The binder covers a surface of a Streptococcus ABC transporter ATP-binding protein where strands, helices and loops meet. It is a 93-residue helical minibinder that meets this surface mainly through its second helix.

Target sequence: MKTKEIMGILEEMKLGIFATVDEAGNPHARPIHITAANEDGIFFMTGSETHFYRQLIEDGRVALSALSEEEYLIQVIRIEGRARLASQELLDKVFSDNDYIQHVYKDEESQKTMRIFQIYEGDGFYHSLTQGHRYLFSIGGDNEGQARSL

Starting binder: HDDDDDDDDDDDAKFERLMRKLEALIQEVEEMLEEGDYDDVDNYSQIFFSFVYDYIKKHGLKDPEKLKRIKKAMDRFGDVAEEVKEAKKKAKQ

A model of the two together, with the target as the first chain:
């Protein structure tokens, strides 16, 4: 299984639990919508006035856990890595491509606070609980985008 | 090609899974009011509407009863999310 295939699965999961640390080193976690996931990383949004935003800016370490349950397939993806702000160009594209965002950020004040982040490097683990398949993979590594079977 | 009857059953199961997710998200935002923890309301809103739009994109929404149920869920979520946002504003002053 290739890293890009695992990222496609993660994108289809739509939701992950993202853990971060505050300035005192205390952990925090919350569900986050996964806007996109590909070979370049995992892309997601949060408002600039949230604790999540502050923790991403001030520390940048992130752990992601995502689980998908389909009729005969249970999949888990875990990633530990670092996040950074993505470009304004990408934010503008996400806004234009995703009509649902207008339901979340209905006024100009809200839209000004929106920020997009990228997990740009890290190590990951894929596990199909129902099939028993296990793979290690990395984002932003020096490899060929190949996952390694366990 | 596949049988239309089989496709209908599969679509209904996917719809019911969507509705369970939407209801759980409504309950999470209701809990935010009870707990006084308002920070994540926009995160839940992103998730809620992304599930709705993804379902419509993949499966359409031709069934009037499914449309009615989704609209009702969207209205319920919107109302509770606005209550949380108002509570957040009051807590910041």
């Amino acid at each position: 299984m290739k890293t890009k295939e695992i990222m496609g699965i993660l994108e289809e999961m739509k939701l992950g639990i993202f853990a971060t640390v505050d300035e005192a080193g205390n952990p925090h976690a919350r569900p986050i919508h996964i806007t996109a996931a590909n070979e370049d990383g995992i892309f997601f949004m949060t408002g600039s006035e949230t604790h999540f935003y502050r923790q991403l800016i001030e520390d940048g370490r992130v752990a992601l856990s995502a689980l998908s349950e389909e009729e005969y397939l249970i999949q888990v993806i875990r990633i530990e890595g670092r996040a950074r702000l993505a470009s304004q160009e990408l934010l503008d594209k996400v806004f234009s491509d995703n009509d649902y965002i207008q339901h979340v950020y209905k006024d100009e004040e809200s839209q000004k606070t929106m920020r997009i982040f990228q997990i740009y490097e890290g190590d990951g683990f894929y596990h199909s609980l129902t099939q028993g398949h296990r793979y290690l993979f990395s984002i932003g590594g020096d490899n060929e985008g190949q996952a390694r079977s366990l | 090609h596949d049988d239309d009857d089989d496709d209908d059953d599969d679509d209904d199961a996917k719809f019911e899974r969507l509705m369970r997710k939407l209801e759980a998200l409504i309950q999470e935002v209701e809990e935010m009011l009870e707990e006084g923890d308002y920070d994540d309301v926009d995160n839940y809103s992103q998730i809620f509407f992304s599930f709705v739009y993804d379902y419509i994109k993949k499966h359409g929404l031709k069934d009037p009863e499914k449309l009615k149920r989704i609209k009702k869920a969207m209205d319920r979520f919107g109302d509770v999310a606005e209550e949380v946002k108002e509570a957040k504003k009051k807590a910041k002053q």

All structures and outcomes here are computed predictions, and none comes from an experiment. Each design makes replacements in the current lead, initially the starting binder.

## Design 1

Problem: How does binding shift, if at all, with S45T and F51Q?

Solution: Predicted binding hardly shifts. Threonine rests against target V104 as serine does. Glutamine gives up phenylalanine's packing against target K14 and L15 and only grazes K14, suggesting that the ring is dispensable here. Neither replacement is kept.

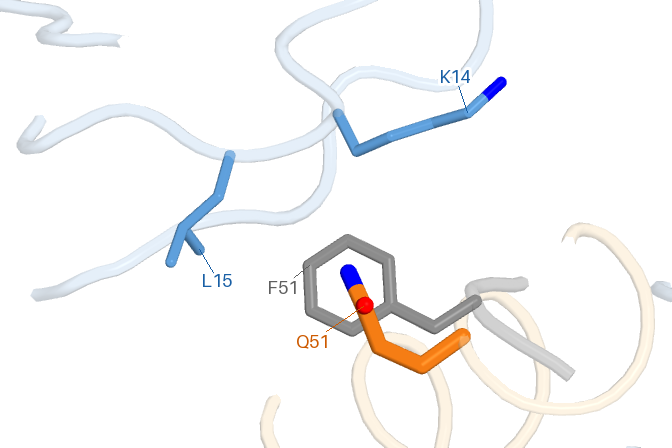
F51Q beside target K14 and L15, with the old side chain gray, the new one orange and target residues blue. In every panel, a dashed line is a polar contact in that particular model; the text counts only contacts that most of the models share.

## Design 2

Problem: What is the verdict on D42L, S50A and Y53H?

Solution: Neutral, by prediction. Position 42 loosens against target Y105, alanine loses the hydrogen bond to target H33, and histidine keeps target Y100 but leaves D99 and H103. A new salt bridge from binder K85 to target D107 may compensate. The current lead stays.

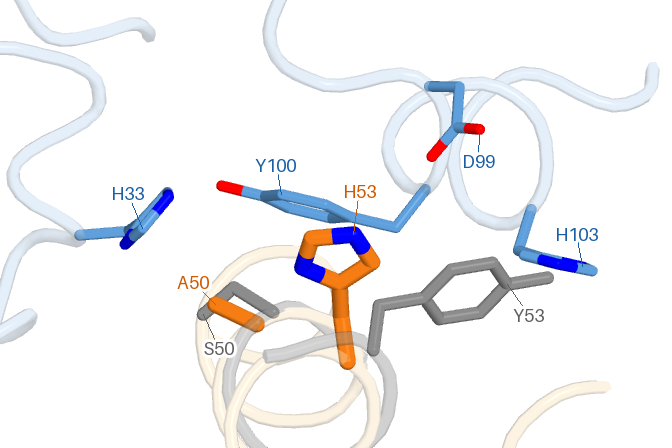
Y53H and S50A with target H33, D99, Y100 and H103.

## Design 3

Problem: Would K89R count as an affinity-maturing replacement?

Solution: No, modelled affinity stays flat. Neither lysine nor arginine makes lasting contact with the target from this third-helix position, and the charge is unchanged. K89 remains.

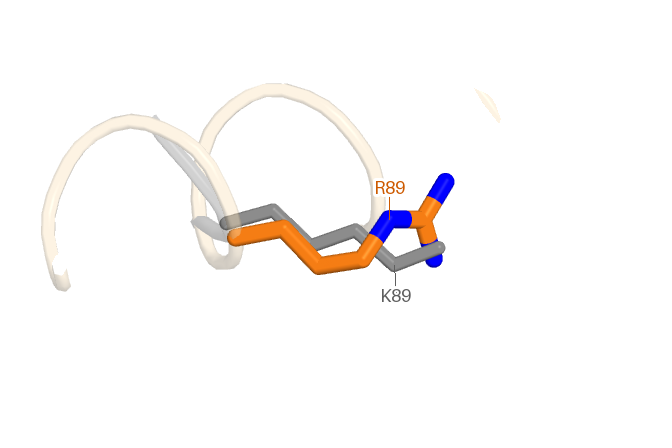
K89R, with no target residue near enough to draw.

## Design 4

Problem: Does D39E weaken or strengthen binding?

Solution: It strengthens predicted binding. In the second helix, aspartate already lies against target T50 and H51 and hydrogen-bonds to the H51 backbone. Glutamate keeps these contacts and adds a hydrogen bond to the H51 side chain, probably because its extra methylene extends its reach. This becomes the current lead.

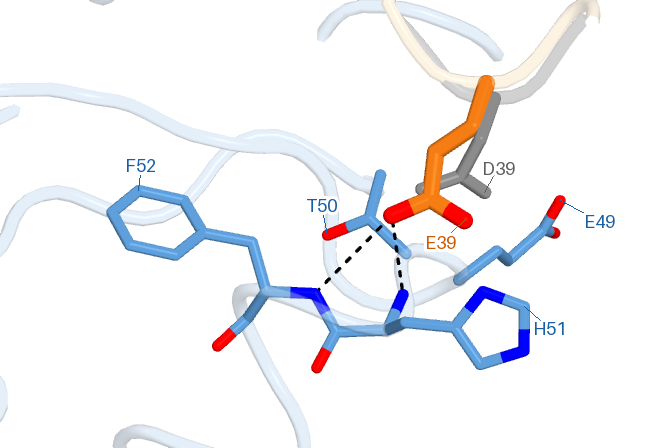
D39E with target E49, T50, H51 and F52.

## Design 5

Problem: Which way, if any, do D42N, Q46R and F51V shift binding?

Solution: Predicted binding shifts downward. Asparagine trades packing against target Y105 for a hydrogen bond to S110, and valine loses touch with target K14. Arginine adds a hydrogen bond to the target M45 backbone but brings charge among largely nonpolar neighbours. Any of these could contribute, and none is kept.

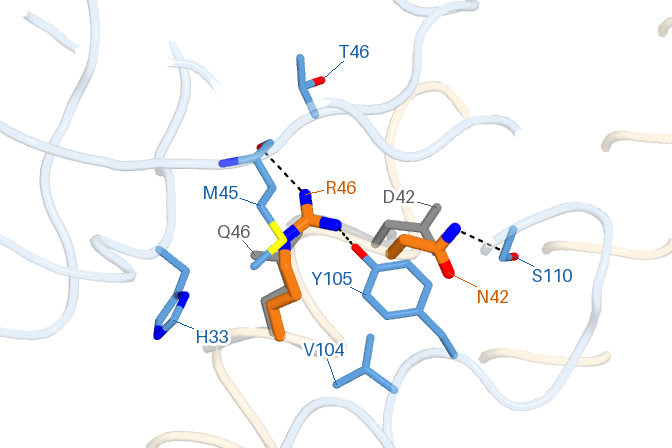
Q46R and D42N with target H33, M45, V104, Y105 and S110.

## Design 6

Problem: What is the verdict on Y44F and Y53G?

Solution: Detrimental, in the model. Phenylalanine preserves the contact with target P31, whereas glycine abandons target D99, Y100 and H103. Glycine also tends to destabilize helices, making it the likelier cause, though it is not tested alone. The current lead stands.

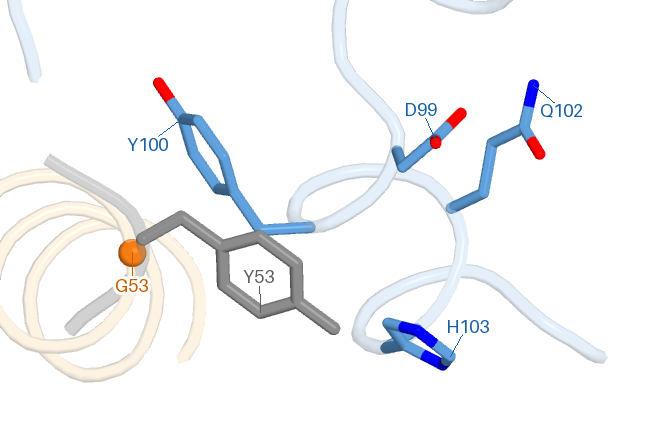
Y53G with target D99, Y100, Q102 and H103.

## Design 7

Problem: Would E39T with S45W mature affinity?

Solution: No, the pair sharply erodes predicted affinity. Threonine keeps target T50 but loses packing and hydrogen bonding with H51. Tryptophan still meets target V104, although its bulk may help explain why the binder shifts position. Binder S50 also loses its hydrogen bond to target H33. Both replacements are dropped.

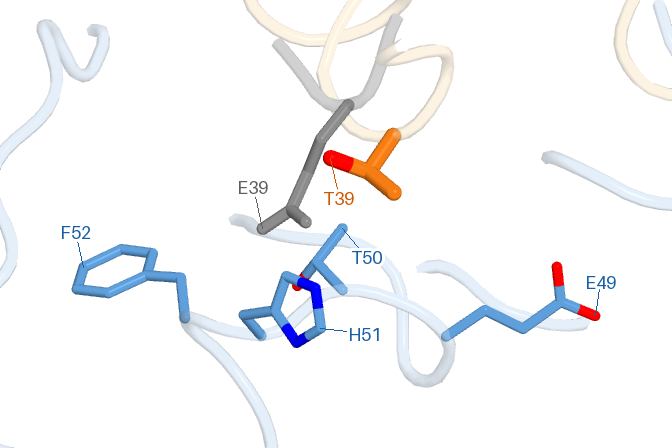
E39T with target E49, T50, H51 and F52.

## Design 8

Problem: Do Q46E and S50P weaken or strengthen binding?

Solution: They greatly weaken computed binding. The binder cannot be placed reliably, so its new contacts are unknown. Glutamate would put a charge where glutamine nestles among target H33, M45, V104 and Y105, while proline could distort the second helix. Neither carries forward.

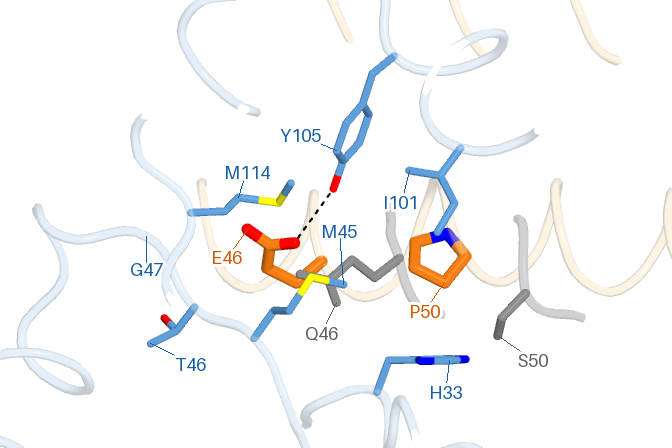
Q46E and S50P with target residues including H33, M45, I101 and Y105.

## Design 9

Problem: How does binding shift, if at all, with Q46L and G78S?

Solution: Predicted binding shifts strongly upward. Leucine forfeits glutamine's hydrogen bond to target Y105 but retains packing with H33, M45, V104 and Y105 and also reaches I101. A hydrophobic side chain plausibly suits this pocket better. Binder N43 now hydrogen-bonds to the target backbone at H33 and M45 instead of P31. The third-helix serine only brushes target H103, though its share is not isolated. Both replacements enter the current lead.

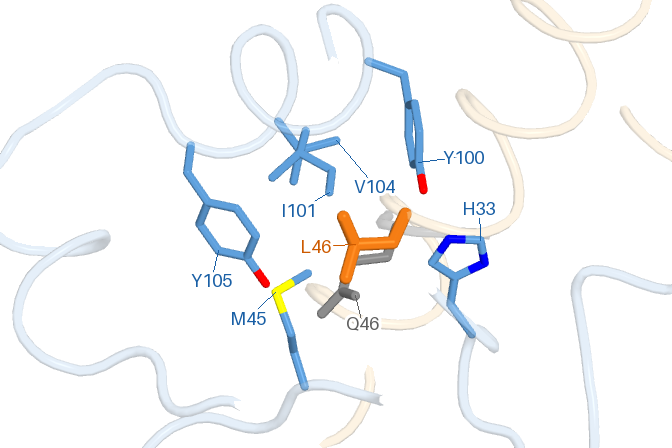
Q46L with target H33, M45, Y100, I101, V104 and Y105.

## Design 10

Problem: What is the verdict on L46T?

Solution: Highly detrimental to predicted binding. Threonine retains target H33 but loses M45, I101, V104 and Y105. It appears too short and polar to fill the pocket, so leucine stays.

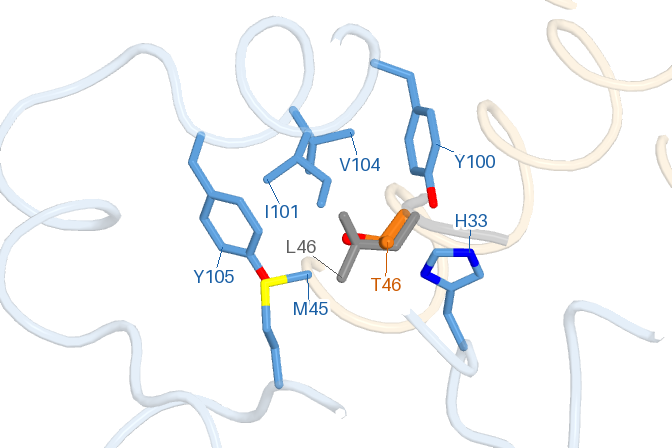
L46T with target H33, M45, Y100, I101, V104 and Y105.

## Design 11

Problem: Would L46H be considered affinity-maturing?

Solution: No, it severely erodes modelled affinity. Histidine hydrogen-bonds to target Y100 and Y105 but loses H33 and I101, and binder E39 loses some of its hydrogen bonding. The polar gains apparently cannot replace leucine's nonpolar fit. The current lead is unchanged.

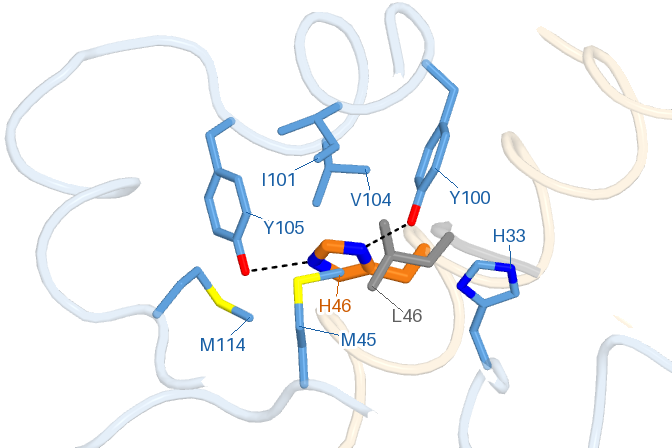
L46H with target H33, M45, Y100, I101, V104 and Y105.

## Design 12

Problem: Do D42L, Y53H and K89R weaken or strengthen binding?

Solution: They weaken predicted binding substantially. Leucine still touches target Y105, histidine keeps target Y100 but loses D99, and arginine has no stable partner. Elsewhere, binder D40 leaves target R30, while binder E39 and N43 lose hydrogen bonds to the target backbone at F52 and M45. This wider loosening may be responsible, and all three replacements are discarded.

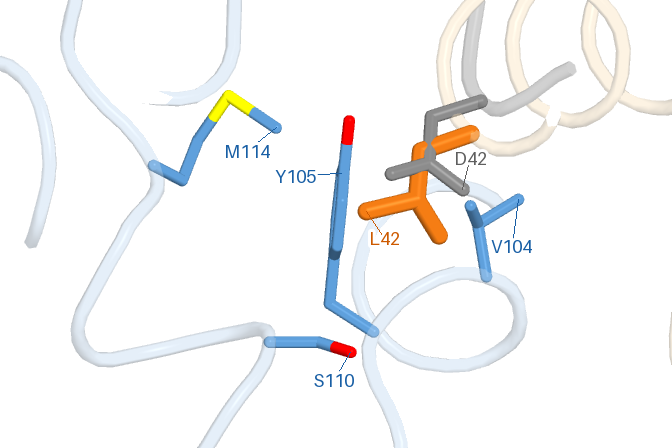
D42L with target V104, Y105, S110 and M114.

## Design 13

Problem: Does binding shift with E39A, D54E and S78G?

Solution: It shifts far downward in the prediction. Alanine cannot supply glutamate's hydrogen bonds to target H51 and F52. Position 54 loses its salt bridge to target K14 despite keeping its charge, and glycine gives up a faint contact with target H103. The lost polar interactions seem the likeliest causes. The current lead holds.

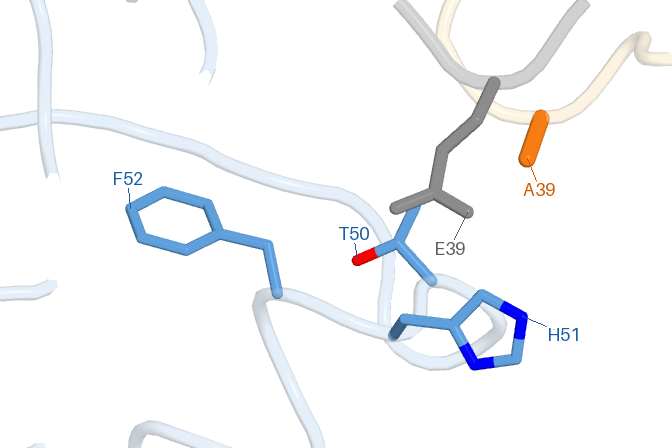
E39A with target T50, H51 and F52.

## Design 14

Problem: What is the verdict on D42L with S50A?

Solution: Strongly detrimental, as computed. Local contacts do not explain it, since leucine lies against target V104 and Y105 and alanine keeps target Y100. Farther away, binder D40 leaves target R30, and binder E39 and N43 lose hydrogen bonds to the target's H51 side chain and M45 backbone. The resemblance to design 12 casts suspicion on D42L without isolating it. Neither replacement is retained.

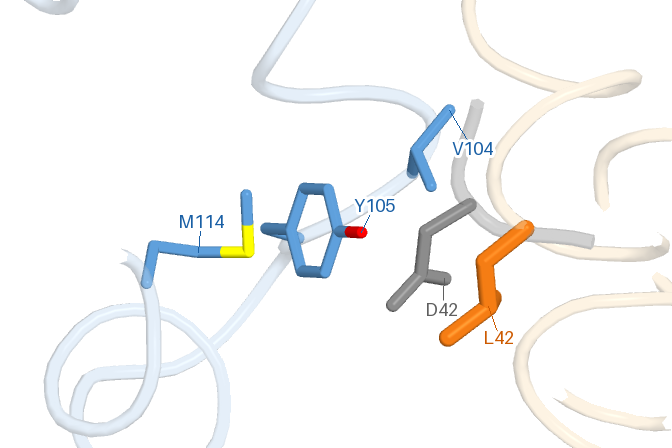
D42L with target V104, Y105 and M114.

## Design 15

Problem: Would R17Y, Y53H and K88L together mature affinity?

Solution: Yes, they mature predicted affinity. In the first helix, tyrosine packs against target E70 in place of arginine's salt bridge. Histidine only skims target Y100, and position 88 has no lasting target contact before or after. The benefit may be indirect: binder K14 gains a salt bridge to target E71, binder F49 meets target Y100, and binder K85 hydrogen-bonds to the target V104 backbone. No single replacement can be credited, and all three carry forward.

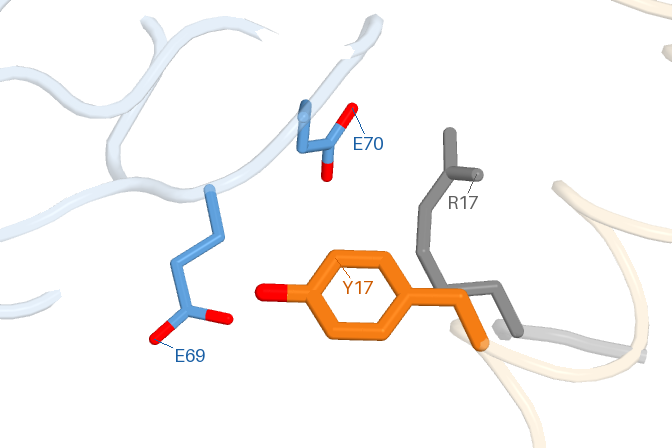
R17Y with target E69 and E70.

## What this target wants

Design 15 is the best overall, carrying R17Y, D39E, Q46L, Y53H, G78S and K88L. It is predicted to bind far better than the starting binder, with a confidently modelled interface.

Final binder: HDDDDDDDDDDDAKFEYLMRKLEALIQEVEEMLEEGDYEDVDNYSLIFFSFVHDYIKKHGLKDPEKLKRIKKAMDRFSDVAEEVKEALKKAKQ

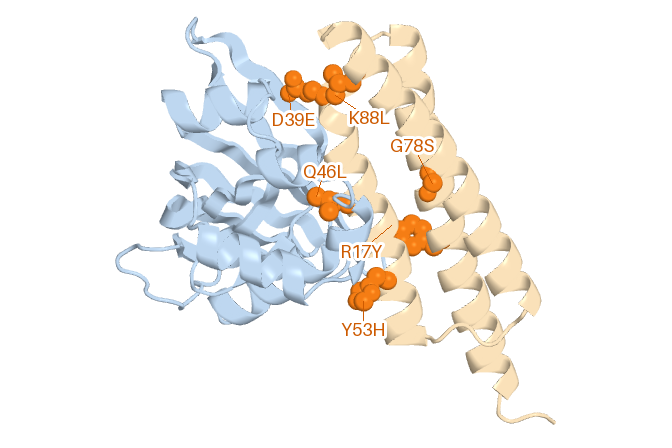
The whole final complex, with the target pale blue, the binder pale orange and side chains that differ from the start as orange spheres.

The predictions favor an interface carried by the binder's second helix, with leucine at 46 in the pocket of target H33, M45, I101, V104 and Y105, and glutamate at 39 reaching target H51 and F52. Around them, binder N43 hydrogen-bonds to the target backbone, and binder I47 and F49 supply nonpolar packing, although these three are never varied. Aspartates at binder 42 and 54 seem worth keeping, on evidence from combined replacements only.

The predictions disfavor polar or charged replacements for leucine at 46. Less certainly, they disfavor threonine or alanine at 39, great bulk at 45, and proline or glycine within the second helix. Tolerance also depends on context: D42L and S50A belong to a neutral design made from the starting binder, yet together they sharply lower predicted binding in a later lead.